User: The target is a bacterial acylphosphatase.

Target sequence: MVKKRMKIRIYGRVQGVSYRFEARTMARYLGVKGLVKNMADGSVYAEAEAGEKALGGFVSWCRKGPDFARVERVETEEMPVQGDDVFDIKL

Starting minibinder sequence: SELDRVEAEARRLLAEAQADPRADPDEVERRLDGIQRRLEEIIDRVIRRHGDGDDEAGAAAKAILKYFGLLMYRIYVVIGELRVARAARQ

Structure prediction before any mutation:
Amino acid sequence: MVKKRMKIRIYGRVQGVSYRFEARTMARYLGVKGLVKNMADGSVYAEAEAGEKALGGFVSWCRKGPDFARVERVETEEMPVQGDDVFDIKL
Amino acid sequence: SELDRVEAEARRLLAEAQADPRADPDEVERRLDGIQRRLEEIIDRVIRRHGDGDDEAGAAAKAILKYFGLLMYRIYVVIGELRVARAARQ
């Protein structure tokens, strides 16, 4: 299976709305590996590694986020595959 | 049920945090993290029963997240209010 990895930065009202918890849930559902964390500037940072279809689904979810999030902007960039086995919330 | 117990625990946490304007927001957040871990374990079992990417598993996971979303959000709002109040006392 051909995997890709994306780094994703999510801006808006995205902290304090369960974004990281829901992102991990959706990643597990989709079979996406990587990480998610809160950034000091109030944004959320994620890396997602999967096949093309799962990766597209995850990025699409990131653009919406939790019901109480207000996602204003999402930046994505492809990065080298890391070979992660899990999706983790990081500090 | 297991979901009922998680809901009751979350509602208890919200009520306790709302009733005490000097509650420690770090402790409230730790308890919320514990609640979220239990909820995640339930969702993981739903997903494993149906397999990755299964439409029914995805819909069930989304329904559980939607059902708990307001409650978790309300707890986060209280955590924020407690932090602002703590900072103002310094």
């Amino acid at each position: 299976m051909v995997k890709k990895r994306m780094k994703i930065r999510i801006y808006g009202r995205v902290q304090g709305v369960s974004y990281r918890f829901e992102a991990r849930t959706m990643a597990r559902y989709l079979g996406v590996k990587g990480l998610v964390k809160n950034m000091a500037d109030g944004s959320v940072y994620a890396e997602a590694e999967a096949g093309e279809k799962a990766l597209g689904g995850f990025v699409s979810w990131c653009r919406k986020g939790p019901d109480f999030a207000r996602v204003e902007r999402v930046e994505t960039e492809e990065m080298p595959v890391q070979g992660d086995d899990v999706f983790d919330i990081k500090l | 049920s297991e979901l009922d117990r998680v809901e009751a625990e979350a509602r208890r946490l919200l009520a306790e945090a709302q009733a005490d304007p000097r509650a420690d927001p770090d402790e409230v957040e730790r308890r919320l993290d514990g609640i979220q871990r239990r909820l995640e374990e339930i969702i993981d079992r739903v997903i494993r029963r149906h397999g990755d990417g299964d439409d029914e598993a995805g819909a069930a996971a989304k329904a559980i997240l939607k059902y708990f979303g307001l409650l978790m959000y309300r707890i986060y709002v209280v955590i924020g209010e407690l932090r602002v109040a703590r900072a103002a006392r310094q």

Model: All structures and binding effects discussed here come from computation, not measurement.

User: What happens in the first round, with L39I and K62Y in the binder?

Model: The pair is predicted to be strongly deleterious. In the starting binder, Leu39 on helix 2 rests against target Phe21, and Lys62 on helix 3 against target Met26. The variant cannot be placed reliably on the target, so there are no new contacts to explain the loss. The starting sequence remains the working design.

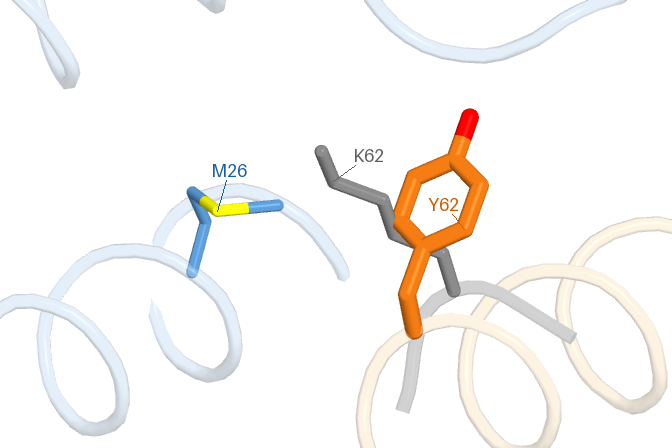
K62Y beside target Met26, with the old side chain in gray, the new one in orange and the target in blue. Throughout, dashed lines are the polar contacts of just the one model drawn; the description keeps to bonds found in a majority of the models.

User: What about L65F with Y73R?

Model: This is also predicted to be strongly deleterious. On binder helix 3, Leu65 lies against target Phe21, Glu22 and Thr25, while Tyr73 covers target Val17 and Phe68. A charged arginine may suit that nonpolar patch poorly, but the variant has no dependable binding geometry, and this round cannot separate the substitutions. Both are dropped.

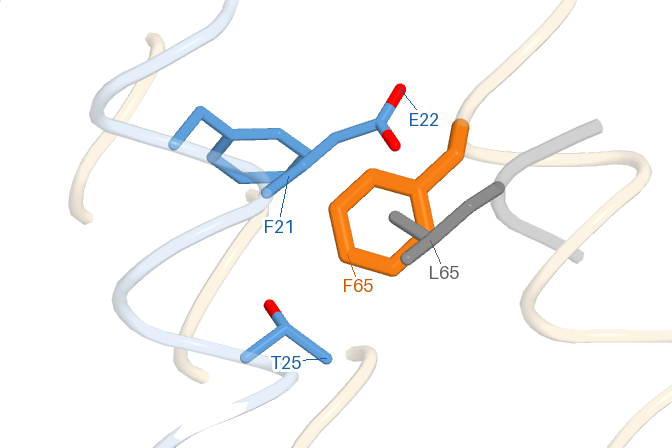
L65F with target Phe21, Glu22 and Thr25.

User: How do E40Q and D54S fare?

Model: Together they are predicted to be strongly beneficial, and they enter the working design. Glu40 on binder helix 2 forms salt bridges with target Arg24 and Arg28, whereas Gln40 lies against target Phe21 and Arg24. Binder loop position 54 only grazes target Tyr29 either way. Elsewhere, binder Asp44 gains a salt bridge to target Arg24 and binder Ile47 reaches target Arg28, while binder Met72 slips off target Phe21. Removing two negative charges may let the helix settle differently, though neither substitution can take sole credit.

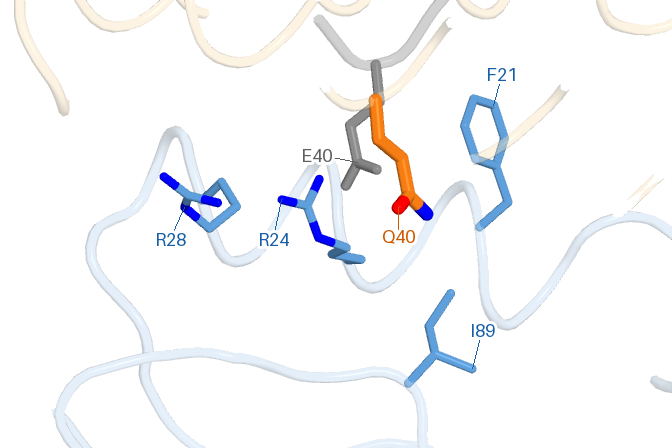
E40Q with target Phe21, Arg24 and Arg28.

User: What does R37D do?

Model: It is predicted to be beneficial and is kept. Arg37 on binder helix 2 has no stable partner, but Asp37 forms a salt bridge with target Arg24, which binder Asp44 gives up. Binder Gln40 also trades target Phe21 for Arg28, which binder Ile47 leaves. The charge reversal plausibly turns repulsion near the target's arginines into attraction.

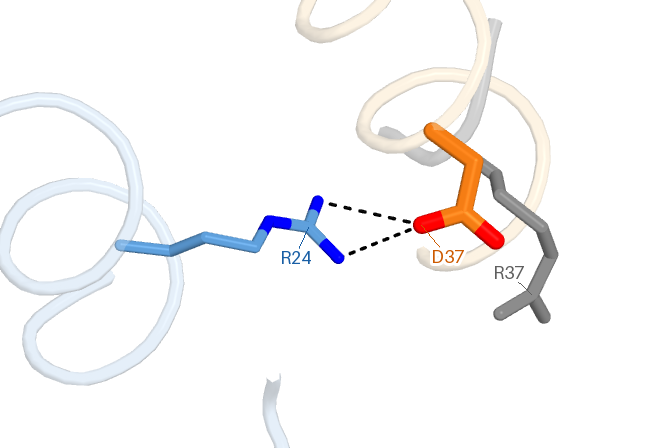
R37D beside target Arg24.

User: And D52L with S54W?

Model: These loop substitutions are predicted to be strongly deleterious and are discarded. Binder Asp52 and Ser54 only brush target Tyr29. In the variant, Leu52 finds no lasting contact and Trp54 leans on target Tyr29 and Leu30, but the backbone hydrogen bond between binder Gly53 and target Tyr29 disappears. The added bulk may pull the loop out of position.

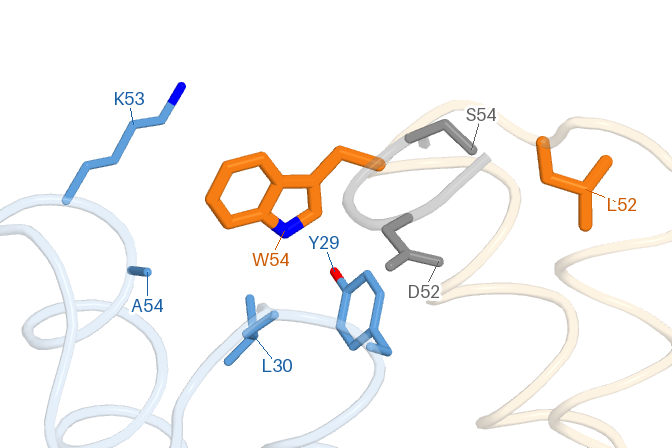
S54W and D52L with target Tyr29 and Leu30.

User: What comes of G53M plus M72Y?

Model: The combination is predicted to be strongly deleterious, so the working design stands. In the binder loop, Met53 keeps glycine's backbone bond to target Tyr29 and adds contact with target Leu30. On helix 3, Met72 merely skims target Ser18, while Tyr72 reaches target Phe21. These added contacts do not explain the loss. The loop may need glycine's flexibility, or the tyrosine hydroxyl may be poorly accommodated.

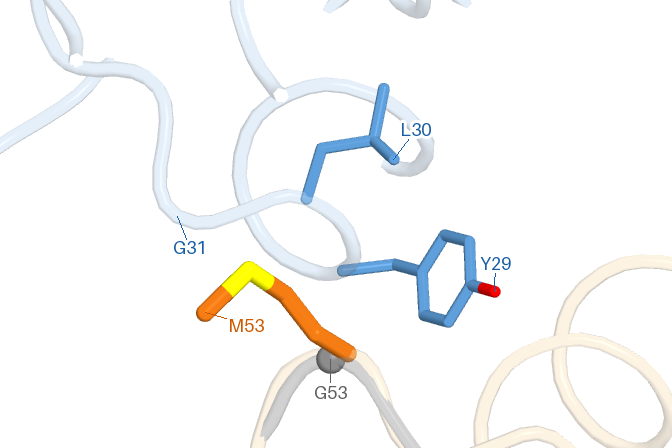
G53M with target Tyr29, Leu30 and Gly31.

User: How about E29M and L70E?

Model: This round is predicted to be deleterious, and neither is kept. Position 29 on binder helix 2 hardly reaches target Arg20 with either side chain. On helix 3, Glu70 meets target Phe68 as Leu70 does, and binder Gln36 gains a hydrogen bond to target Ser18. A carboxylate beside that ring and near target Asp67 may be costly, although its effect is not isolated.

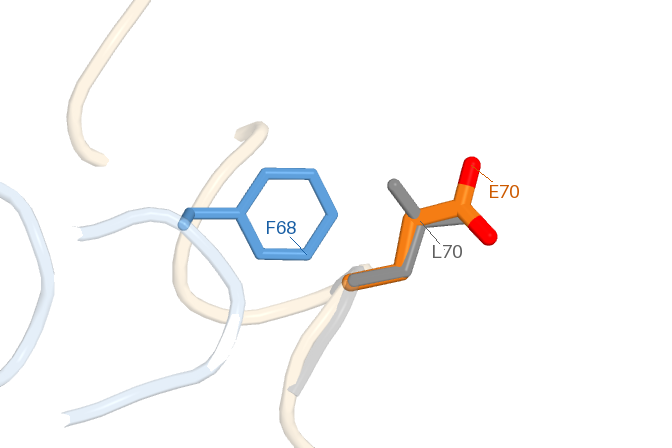
L70E beside target Phe68.

User: What is the effect of G69Q?

Model: It is predicted to be neutral. Gly69 on binder helix 3 scarcely meets target Phe68, whereas Gln69 hydrogen-bonds to target Glu22 and lies against Glu22, Asp67 and Phe68. Binder Tyr73 also reaches target Arg13. The cost of ordering and desolvating a glutamine may cancel these gains. Glycine stays.

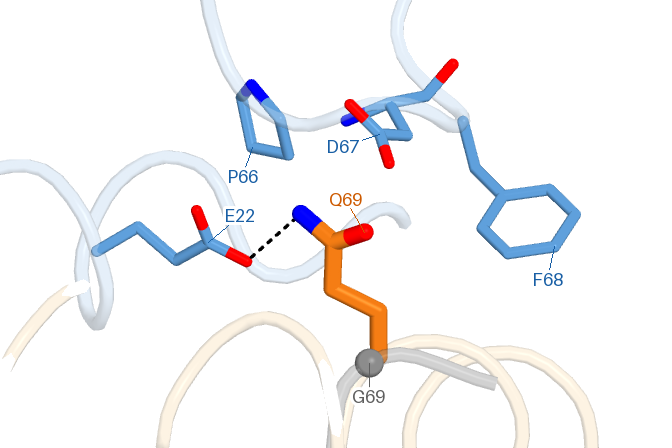
G69Q with target Glu22, Asp67 and Phe68.

User: And L70P?

Model: Proline here is predicted to be neutral and is not adopted. Like leucine, it sits against target Phe68. Proline often disrupts helices, but this nonpolar contact survives, suggesting that the position does not need leucine's full length.

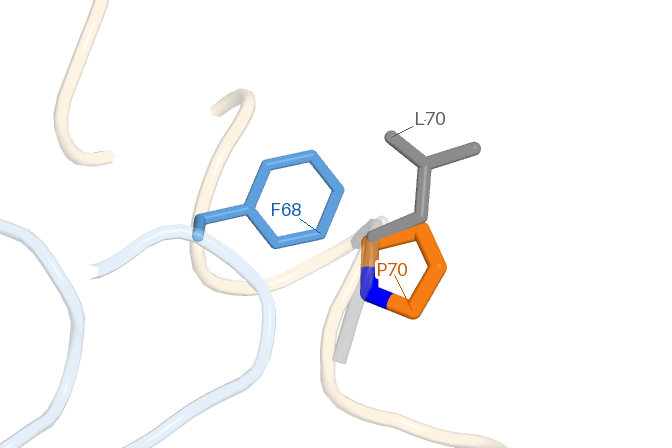
L70P next to target Phe68.

User: What happens with Y76V?

Model: The substitution is predicted to be strongly deleterious. Tyr76 on binder helix 3 spans Gly16 and Ser18 in a target loop, while Val76 retains only Gly16. A broad, flat ring probably covers this loop better than a short, branched side chain, which is also less suited to a helix. Tyrosine is retained.

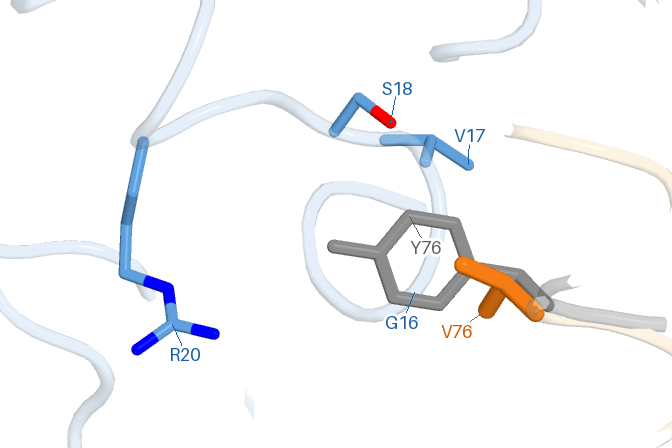
Y76V with target Gly16, Val17, Ser18 and Arg20.

User: How does I47T compare with the working design?

Model: It is predicted to be neutral. Both isoleucine and threonine at this site on binder helix 2 touch target Tyr29. Their shared branched shape may be enough, despite threonine's polarity. Ile47 remains.

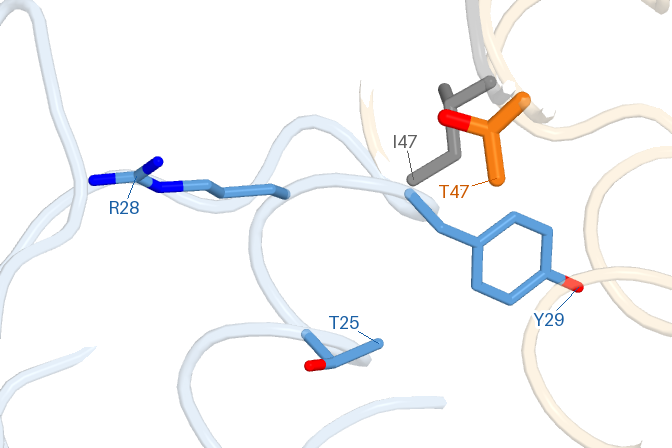
I47T with target Thr25, Arg28 and Tyr29.

User: What about A61I together with M72F?

Model: The two are predicted to be beneficial and join the working design. On binder helix 3, Ala61 hardly reaches target Thr25, but Ile61 fits against both Thr25 and Tyr29. Phe72 meets target Phe21, where Met72 only skims target Ser18. Binder Gln36, Ile47 and Gly53 gain contacts with target Ser18, Arg28 and Tyr29 respectively, while binder Lys62 leaves target Met26. Fuller nonpolar packing is a likely reason, though each substitution's share is unknown.

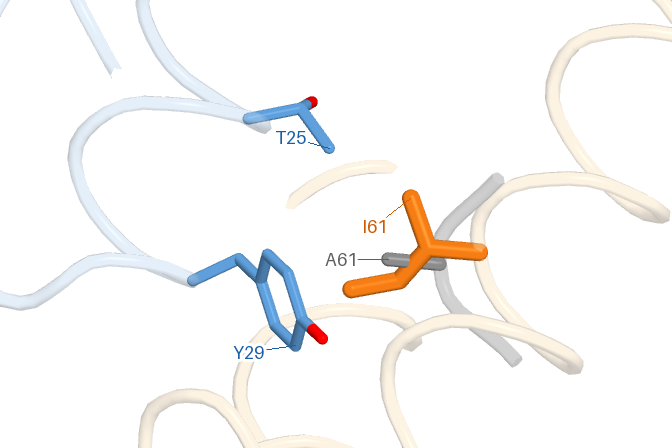
A61I with target Thr25 and Tyr29.

User: What does Y73F do?

Model: Removing this hydroxyl is predicted to be neutral. Binder Phe73 covers target Val17 and Phe68 just as tyrosine does, so the ring appears to be the useful part. The working design keeps Tyr73.

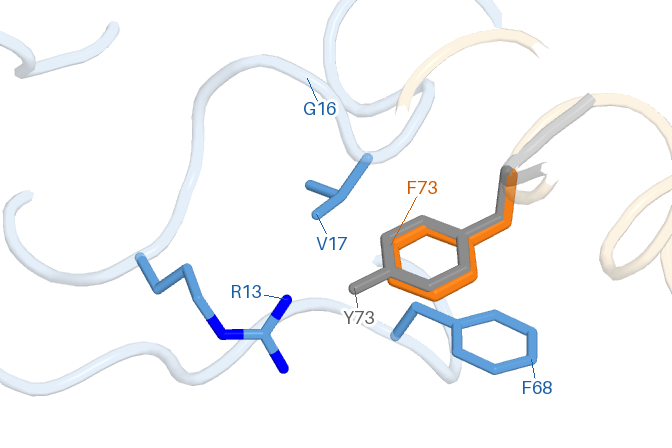
Y73F with target Arg13, Gly16, Val17 and Phe68.

User: And L65K?

Model: Lysine is predicted to be neutral and is not carried forward. Binder Leu65 touches target Phe21, Glu22 and Thr25, whereas Lys65 keeps only Glu22 and forms a salt bridge with it. Binder Gln40 also loses a hydrogen bond to target Arg24. The new charge pair may roughly repay those losses.

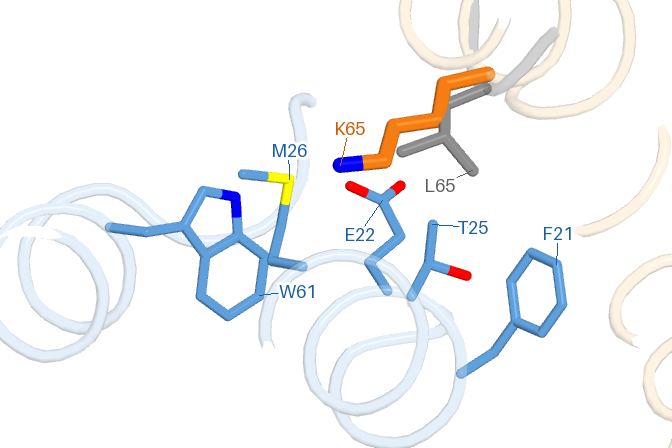
L65K with target Phe21, Glu22 and Thr25.

User: What about L65F alone?

Model: On its own it is predicted to be neutral, so leucine stays. Binder Phe65 preserves leucine's contacts and adds target Met26. This hints that Y73R drove the loss in the second round, although the surrounding binder sequence now differs.

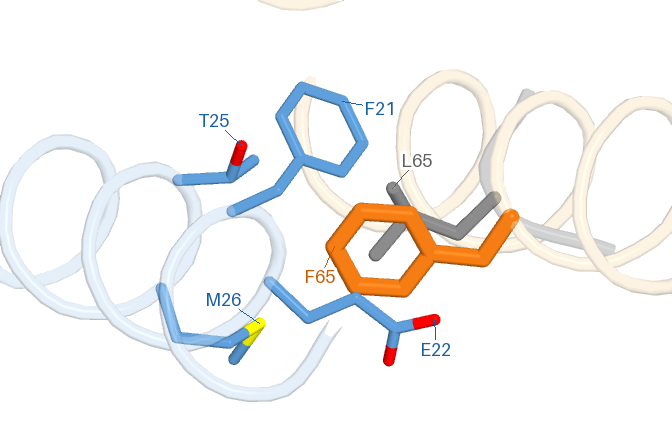
L65F with target Phe21, Glu22, Thr25 and Met26.

User: How do I43H and D52M fare?

Model: The pair is predicted to be neutral and is left out. On binder helix 2, His43 keeps isoleucine's contact with target Thr25 and adds a hydrogen bond to it. Binder Gln40 bonds to that threonine's backbone, but binder Leu65 loses touch with it. In the loop, Met52 rests on target Leu30 and Gly31, where Asp52 only brushes target Arg28, Tyr29 and Gly31. Gains and losses may balance.

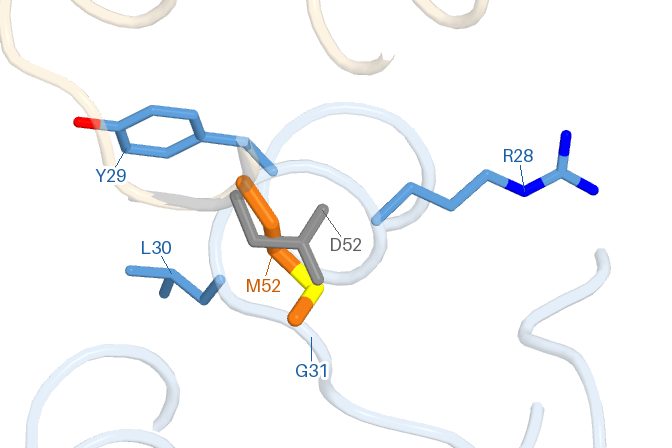
D52M with target Arg28, Tyr29, Leu30 and Gly31.

User: Which design ranks highest overall?

Model: The working design carrying R37D, E40Q, D54S, A61I and M72F. It is predicted to be far better than the start, and its interface is modelled with confidence.

Final sequence: SELDRVEAEARRLLAEAQADPRADPDEVERRLDGIQDRLQEIIDRVIRRHGDGSDEAGAAIKAILKYFGLLFYRIYVVIGELRVARAARQ

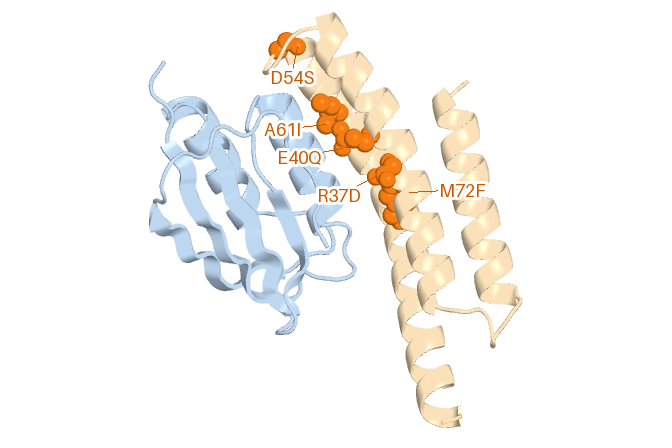
The final complex, with the target in pale blue, the binder in pale orange and side chains that differ from the start as orange spheres.

User: What does this target want from a binder?

Model: The predictions favor nonpolar cover for the target's aromatic residues. Binder Leu39, Leu65 and Phe72 surround target Phe21, and binder Ile43, Ile47 and Ile61 line target Thr25 and Tyr29. Binder Leu70 and an aromatic ring at 73 meet target Phe68, while Tyr76 covers the target loop at Gly16 and Ser18.

Among polar contacts, they favor binder Asp37 and Asp44 opposite target Arg24 and Arg28, with uncharged Gln40 between them. The top design also pairs binder Gln36 with target Ser18 and binder Lys66 with target Asp67, and its small loop residues Gly53 and Ser54 hydrogen-bond to target Tyr29.

Binder positions 47, 65 and 69 tolerate the single substitutions tried, so extra contacts alone do not ensure better predicted binding. The clearest thing to avoid is shrinking Tyr76 to valine. Paired substitutions also argue, less directly, against bulky residues at 53 and 54, charges at 70 or 73 facing target Phe68, and combining L39I with K62Y.